Designing a minibinder for SigW

The target is the ECF RNA polymerase sigma factor SigW from Ktedonobacterales.

Target sequence: MSESQVAIIAAWQQGDEQAVRTLFNLHYPRLVQLAVLSGLPPEEAKDCAQEAFLRSFEHRNQLRDLTAFPLWFQRITTRHILNTIKARQRHRHVPLDETNELSEDWQRTRIPLPDEIAISTERQEHLWQCVQALPAHYRVPLVLRYYDDLSLREVADILGKREGTIRVLIHRALQRLRATSQETSSLQKLVQFSRQDRLMTSRQAMEAK

Starting binder: MDEETKKLYEKFREKGYSDEEIEYLFPEKALDPAYLYEKFREKGYSEEEAKEMAKEQAENKRKIVEVFIEVLDKKQ

Computed backbone of the complex, before any changes:
Amino acid sequence: MSESQVAIIAAWQQGDEQAVRTLFNLHYPRLVQLAVLSGLPPEEAKDCAQEAFLRSFEHRNQLRDLTAFPLWFQRITTRHILNTIKARQRHRHVPLDETNELSEDWQRTRIPLPDEIAISTERQEHLWQCVQALPAHYRVPLVLRYYDDLSLREVADILGKREGTIRVLIHRALQRLRATSQETSSLQKLVQFSRQDRLMTSRQAMEAK
Amino acid sequence: MDEETKKLYEKFREKGYSDEEIEYLFPEKALDPAYLYEKFREKGYSEEEAKEMAKEQAENKRKIVEVFIEVLDKKQ
Repeated sequence: MSESQVAIIAAWQQGDEQAVRTLFNLHYPRLVQLAVLSGLPPEEAKDCAQEAFLRSFEHRNQLRDLTAFPLWFQRITTRHILNTIKARQRHRHVPLDETNELSEDWQRTRIPLPDEIAISTERQEHLWQCVQALPAHYRVPLVLRYYDDLSLREVADILGKREGTIRVLIHRALQRLRATSQETSSLQKLVQFSRQDRLMTSRQAMEAK
Repeated sequence: MDEETKKLYEKFREKGYSDEEIEYLFPEKALDPAYLYEKFREKGYSEEEAKEMAKEQAENKRKIVEVFIEVLDKKQ
């Protein structure tokens, strides 16, 4: 960590308005994306990201070694996002393992894509729709390991699980992604064939008259 | 770009993805063990810890990327 990075964190810790704004602008977009990918609707994800940043600021005096800021900040903000997801699921009175079955709201909620790419949205949307269709207990470990440069140890600590458990959850998440993609493709082909068959049958009946 | 990341990018290109599409989903730096090592060192891990964590993370991300390639390849 550079001396200028430590100085910004020290100023943030003292409540310096410019330092607070600098750190917010640096981290807010990533926190929003992490919240969306973890399963929050976009409007809730924006609020959650703001709250996660605020929570880190409220606890800033717990940070005694400023060089520990990146790990400390990542832990506090990620745990807030996860707590928000858990609270949302309890409010809905739906078991975690049933989120796929109730995902009409999830299907209507598009994952925000980074502004950097606009040229192949359908393929990226399909991938993220498959990820969003995962049960949360598979989706969250996968997103944390993929998106946010978290080590296996860090994900295990955040989720309160053993590293071996996280490996198993990610393996199962990936197997489920493979299966979901194959089922979607097969169903789409079957629907297209059925539509063509109905049109041909209707046309043949009219011609016989 | 390391050899394993280069092989992943070649698989994407063989399937017709543009370099911009590949970079959007799988930023080259995010798969690079040297980049990951620096990120873990910035978090305060020792040299030995950061080396092992970076290697494990790179291997794990490559496995995830290969599954994402399969899902993208089968999109209709």

All structures and outcomes here are computed predictions, and none has been tested experimentally.

1. True or false: compared with the starting design, K43N + K75R changes predicted binding very little. Result: False; it deteriorates sharply, and no reliable complex emerges. Binder K43 forms a salt bridge with target E154 and hydrogen bonds to target Q74 and the D149 backbone, while K75 has no stable partner. Short, neutral asparagine probably cannot replace those links, though neither change is tested alone.

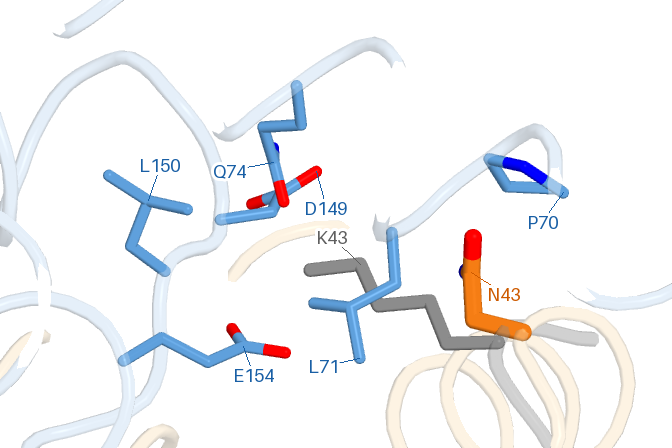
K43N, overlaid on the earlier pose near target Q74, D149 and E154, with the old side chain gray, the new one orange and target residues blue. Dashes in these pictures mark polar contacts in a single prediction; a bond that most other predictions lack is treated as absent in the text.

2. Where does K55E + N60D stand against the running best in predicted binding? Result: Ahead, and both changes are kept. Binder position 55 stays clear of the target. Nearby on helix 4, N60 rests against target R145; aspartate keeps that fit and adds a salt bridge, the likeliest source of the gain.

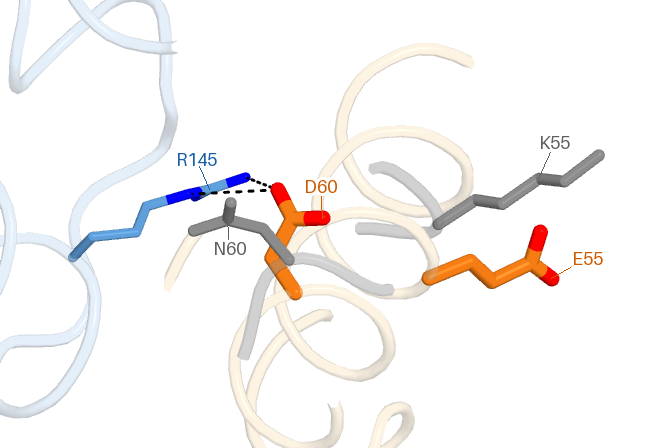
N60D and K55E, shown with target R145.

3. True or false: F26I + K63E would boost predicted affinity. Result: True, and both carry forward. Binder loop position 26 gives up its contact with target Y146, but E63, unlike the lysine, settles against target L174. Binder E56 and D60 gain salt bridges to target R145 and R167, respectively. A more acidic helix 4 may suit these arginines.

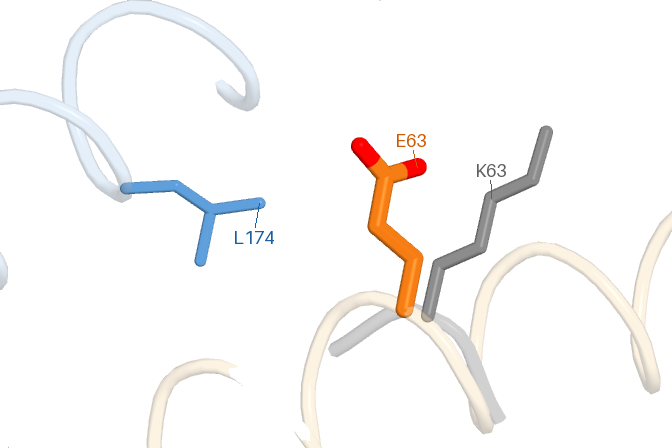
K63E beside target L174.

4. True or false: compared with the running best, L36I + K39R + I64H changes predicted binding very little. Result: False; it falls steeply. Binder I64 nestles among target L142, R145, Y146 and L174, whereas histidine retains only the last two. Positions 36 and 39 at most graze target D149, so a polar ring in a largely hydrophobic pocket is the main suspect.

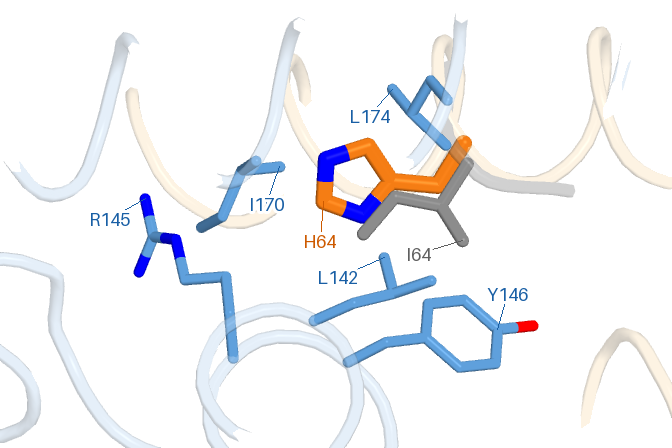
I64H among target L142, R145, Y146, I170 and L174.

5. Where does Y17D + E21Y + K43L rank against the running best in modelled binding? Result: Far behind. The salt bridge to target R123 passes from binder position 21 to D17, while Y21 lies against target I119 and Q124. Binder L43 touches target L71 but loses the lysine's bonds to target E154 and the D149 backbone. As in design 1, losing that lysine may be costly.

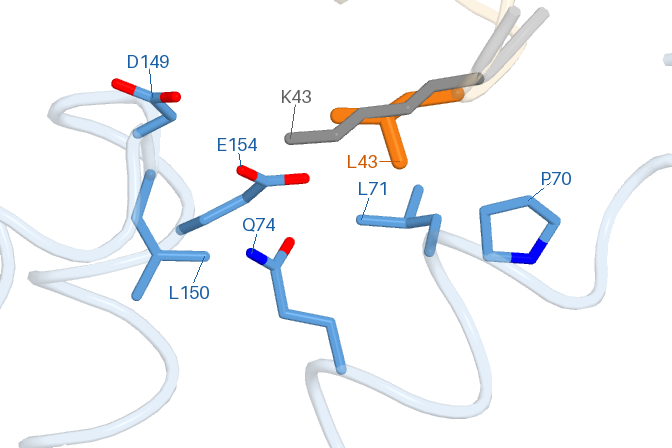
K43L near target L71, Q74, D149 and E154.

6. True or false: L25V + F68V would raise computed affinity. Result: False; it drops a long way. Binder F68 spans target L127, Y146 and L177, but valine reaches only L127. In helix 2, V25 lacks the hydrogen bond that L25 makes to target Y146 through a backbone atom. The smaller side chains probably leave this hydrophobic surface underfilled.

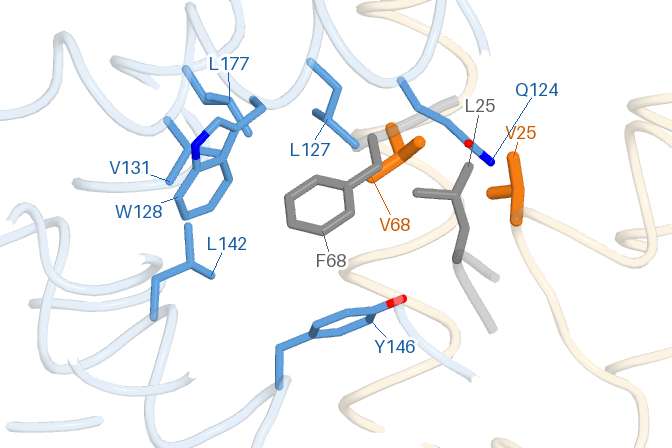
F68V and L25V around target L127, Y146 and L177.

7. True or false: L36I + E63L leaves predicted binding close to the running best. Result: False; it weakens. Binder position 36 loses a faint contact with target D149, and L63 meets target L174 just as glutamate does. Binder M53 also slips away from target S151 and R153. Removing a negative charge may matter, but the contacts give no clear explanation.

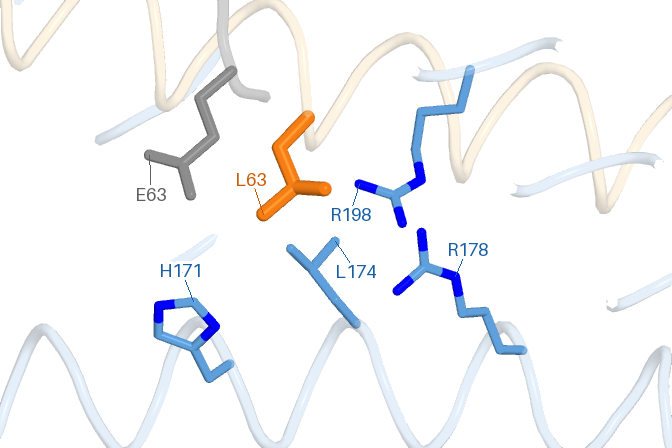
E63L near target H171, L174 and R178.

8. Where does I64F + K75Y stand relative to the running best in predicted binding? Result: About level, and it is not adopted. Binder F64 keeps all of isoleucine's partners and adds target I170, suggesting room for a larger hydrophobic group. Binder K75 by now lies along target E122, R123 and H126; tyrosine stays there but forfeits a salt bridge to E122. Gains and losses may cancel.

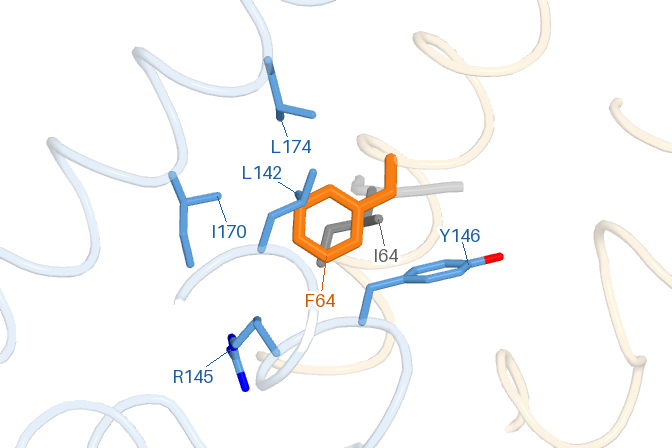
I64F with target L142, R145, Y146, I170 and L174.

9. True or false: L36F + E56P + D60E would boost modelled affinity. Result: False; it declines. Binder E56 and D60 each pair with target R145 and R167. P56 reaches neither, and E60 keeps only the R145 bridge while touching target I170. Lost charge pairs, and perhaps proline's strain on helix 4, seem to outweigh the fuller contact of binder F36 with target D149.

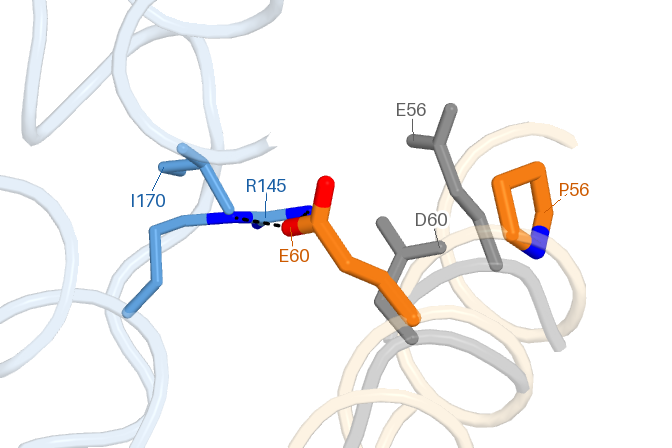
D60E and E56P near target R145 and I170, with the old binder overlaid on the new pose.

10. True or false: compared with the running best, E14K + Y24I + L25N changes computed binding very little. Result: False; it deteriorates. Binder Y24 leans on target Q124 and W128, while isoleucine only brushes target T121 and Q124. N25 preserves the hydrogen bond to target Y146, and position 14 remains out of contact. The missing aromatic ring is a plausible cause.

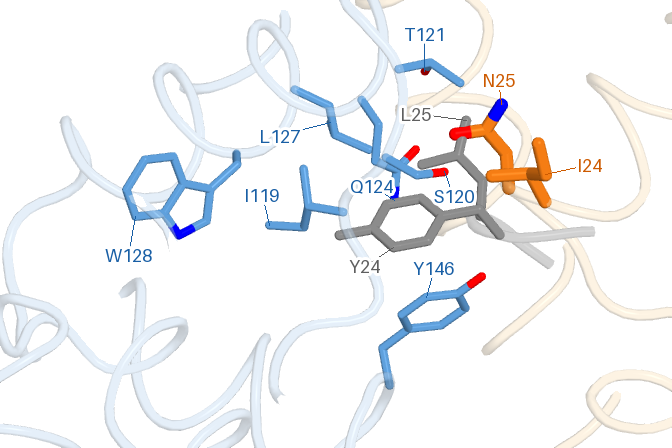
Y24I and L25N near target T121, Q124, W128 and Y146.

11. Where does F40L + V67E + K75N stand against the running best in predicted binding? Result: Far behind, with no dependable binding arrangement. In the running best, binder F40 covers target L150 and S151, V67 sits against target L174, L177 and R178, and K75 pairs with target E122. A charge pressed against the leucines could be disruptive, but the three changes cannot be separated.

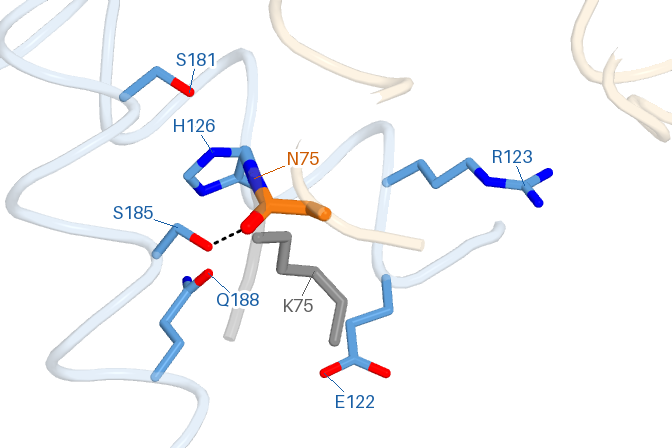
K75N with target E122, R123 and H126.

12. True or false: E21R + F40R + F68L would increase predicted affinity. Result: False; it falls greatly, and the binder shifts position. Binder R21 replaces a salt bridge to target R123 with likely repulsion. R40 trades contact with target L150 and S151 for a hydrogen bond to the target D149 backbone. Binder L68, like valine earlier, holds target L127 but loses Y146 and L177, again suggesting a need for the ring.

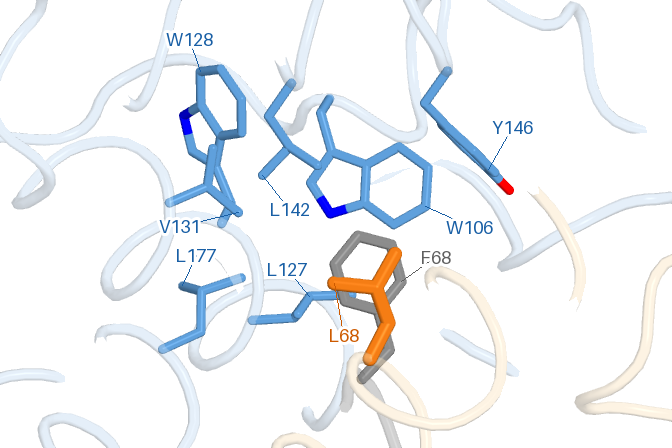
F68L among target L127, Y146 and L177.

13. True or false: compared with the running best, E28A + L36H + L72I changes predicted binding very little. Result: False; it improves, and all three are kept. Binder I72 adds target Q124 to leucine's partners, R123 and L127. Position 28 stays off the target, and 36 still just skims target D149. Binder K61 gains hydrogen bonds to the target backbone at R145, Y146 and D148, so subtle reseating may contribute.

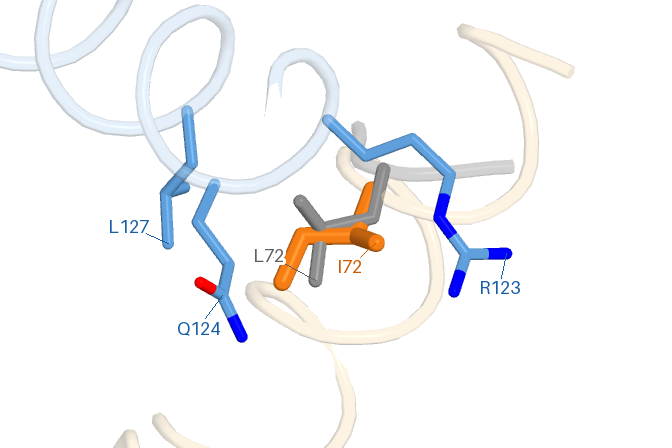
L72I beside target R123, Q124 and L127.

14. Where does E70Q + I72F rank against the running best in computed binding? Result: Behind. Neutral Q70 loses the binder's salt bridge to target R178. F72 meets the same residues as isoleucine, but binder Y24 parts from target W128. Either the lost charge or the added bulk could be responsible.

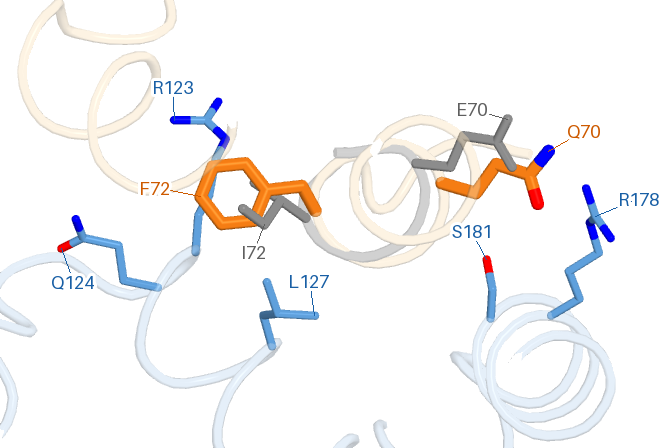
I72F and E70Q with target R123, Q124, L127 and R178.

15. True or false: E56W + Q57W + V67D would boost predicted affinity. Result: False; it drops sharply, leaving no trustworthy complex. Binder E56 pairs with target R167, and Q57 hydrogen-bonds to target R145 and the L150 backbone. Two tryptophans probably crowd this polar patch, while D67, like E67 earlier, would bring a charge toward target L174.

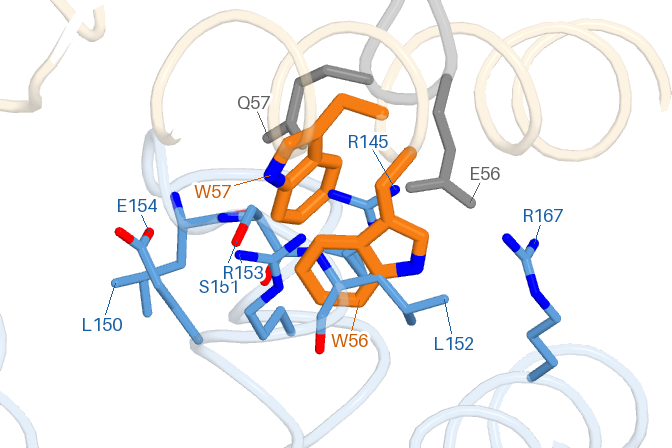
Q57W and E56W, overlaid on the earlier pose near target R145, L150 and R167.

The best overall is design 13, predicted to bind far better than the start. It carries F26I + E28A + L36H + K55E + N60D + K63E + L72I.

Final binder: MDEETKKLYEKFREKGYSDEEIEYLIPAKALDPAYHYEKFREKGYSEEEAKEMAEEQAEDKREIVEVFIEVIDKKQ

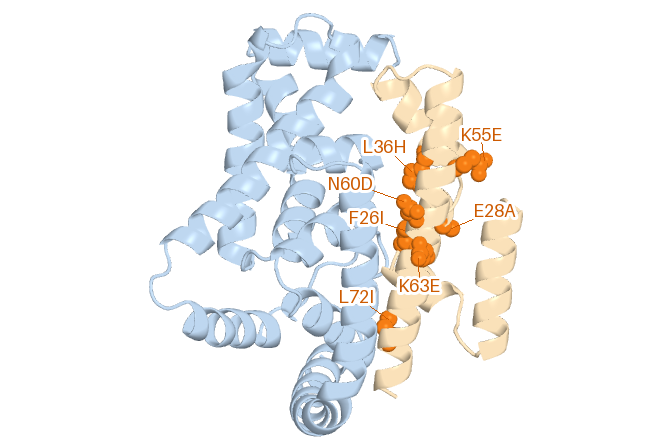
The final complex, with the target pale blue, the binder pale orange and side chains that differ from the start as orange spheres.

Although no change is tested alone, the predictions favor a hydrophobic face on binder helix 4: isoleucine or phenylalanine at 64, valine at 67 and 71, phenylalanine at 68 and isoleucine at 72, covering target L127, L142, Y146, L174 and L177. Binder Y24 extends that cover to target W128.

Around this core, they favor acidic binder residues at 21, 56, 60 and 70, facing target R123, R167, R145 and R178, along with glutamate at 63. Binder K43 supplies a positive charge for target E154, while Q57 and K61 donate hydrogen bonds to the target backbone. The predictions argue against replacing K43, shrinking Y24 or F68, placing histidine at 64 or an acid at 67, and removing or reversing the charges that face the target's arginines.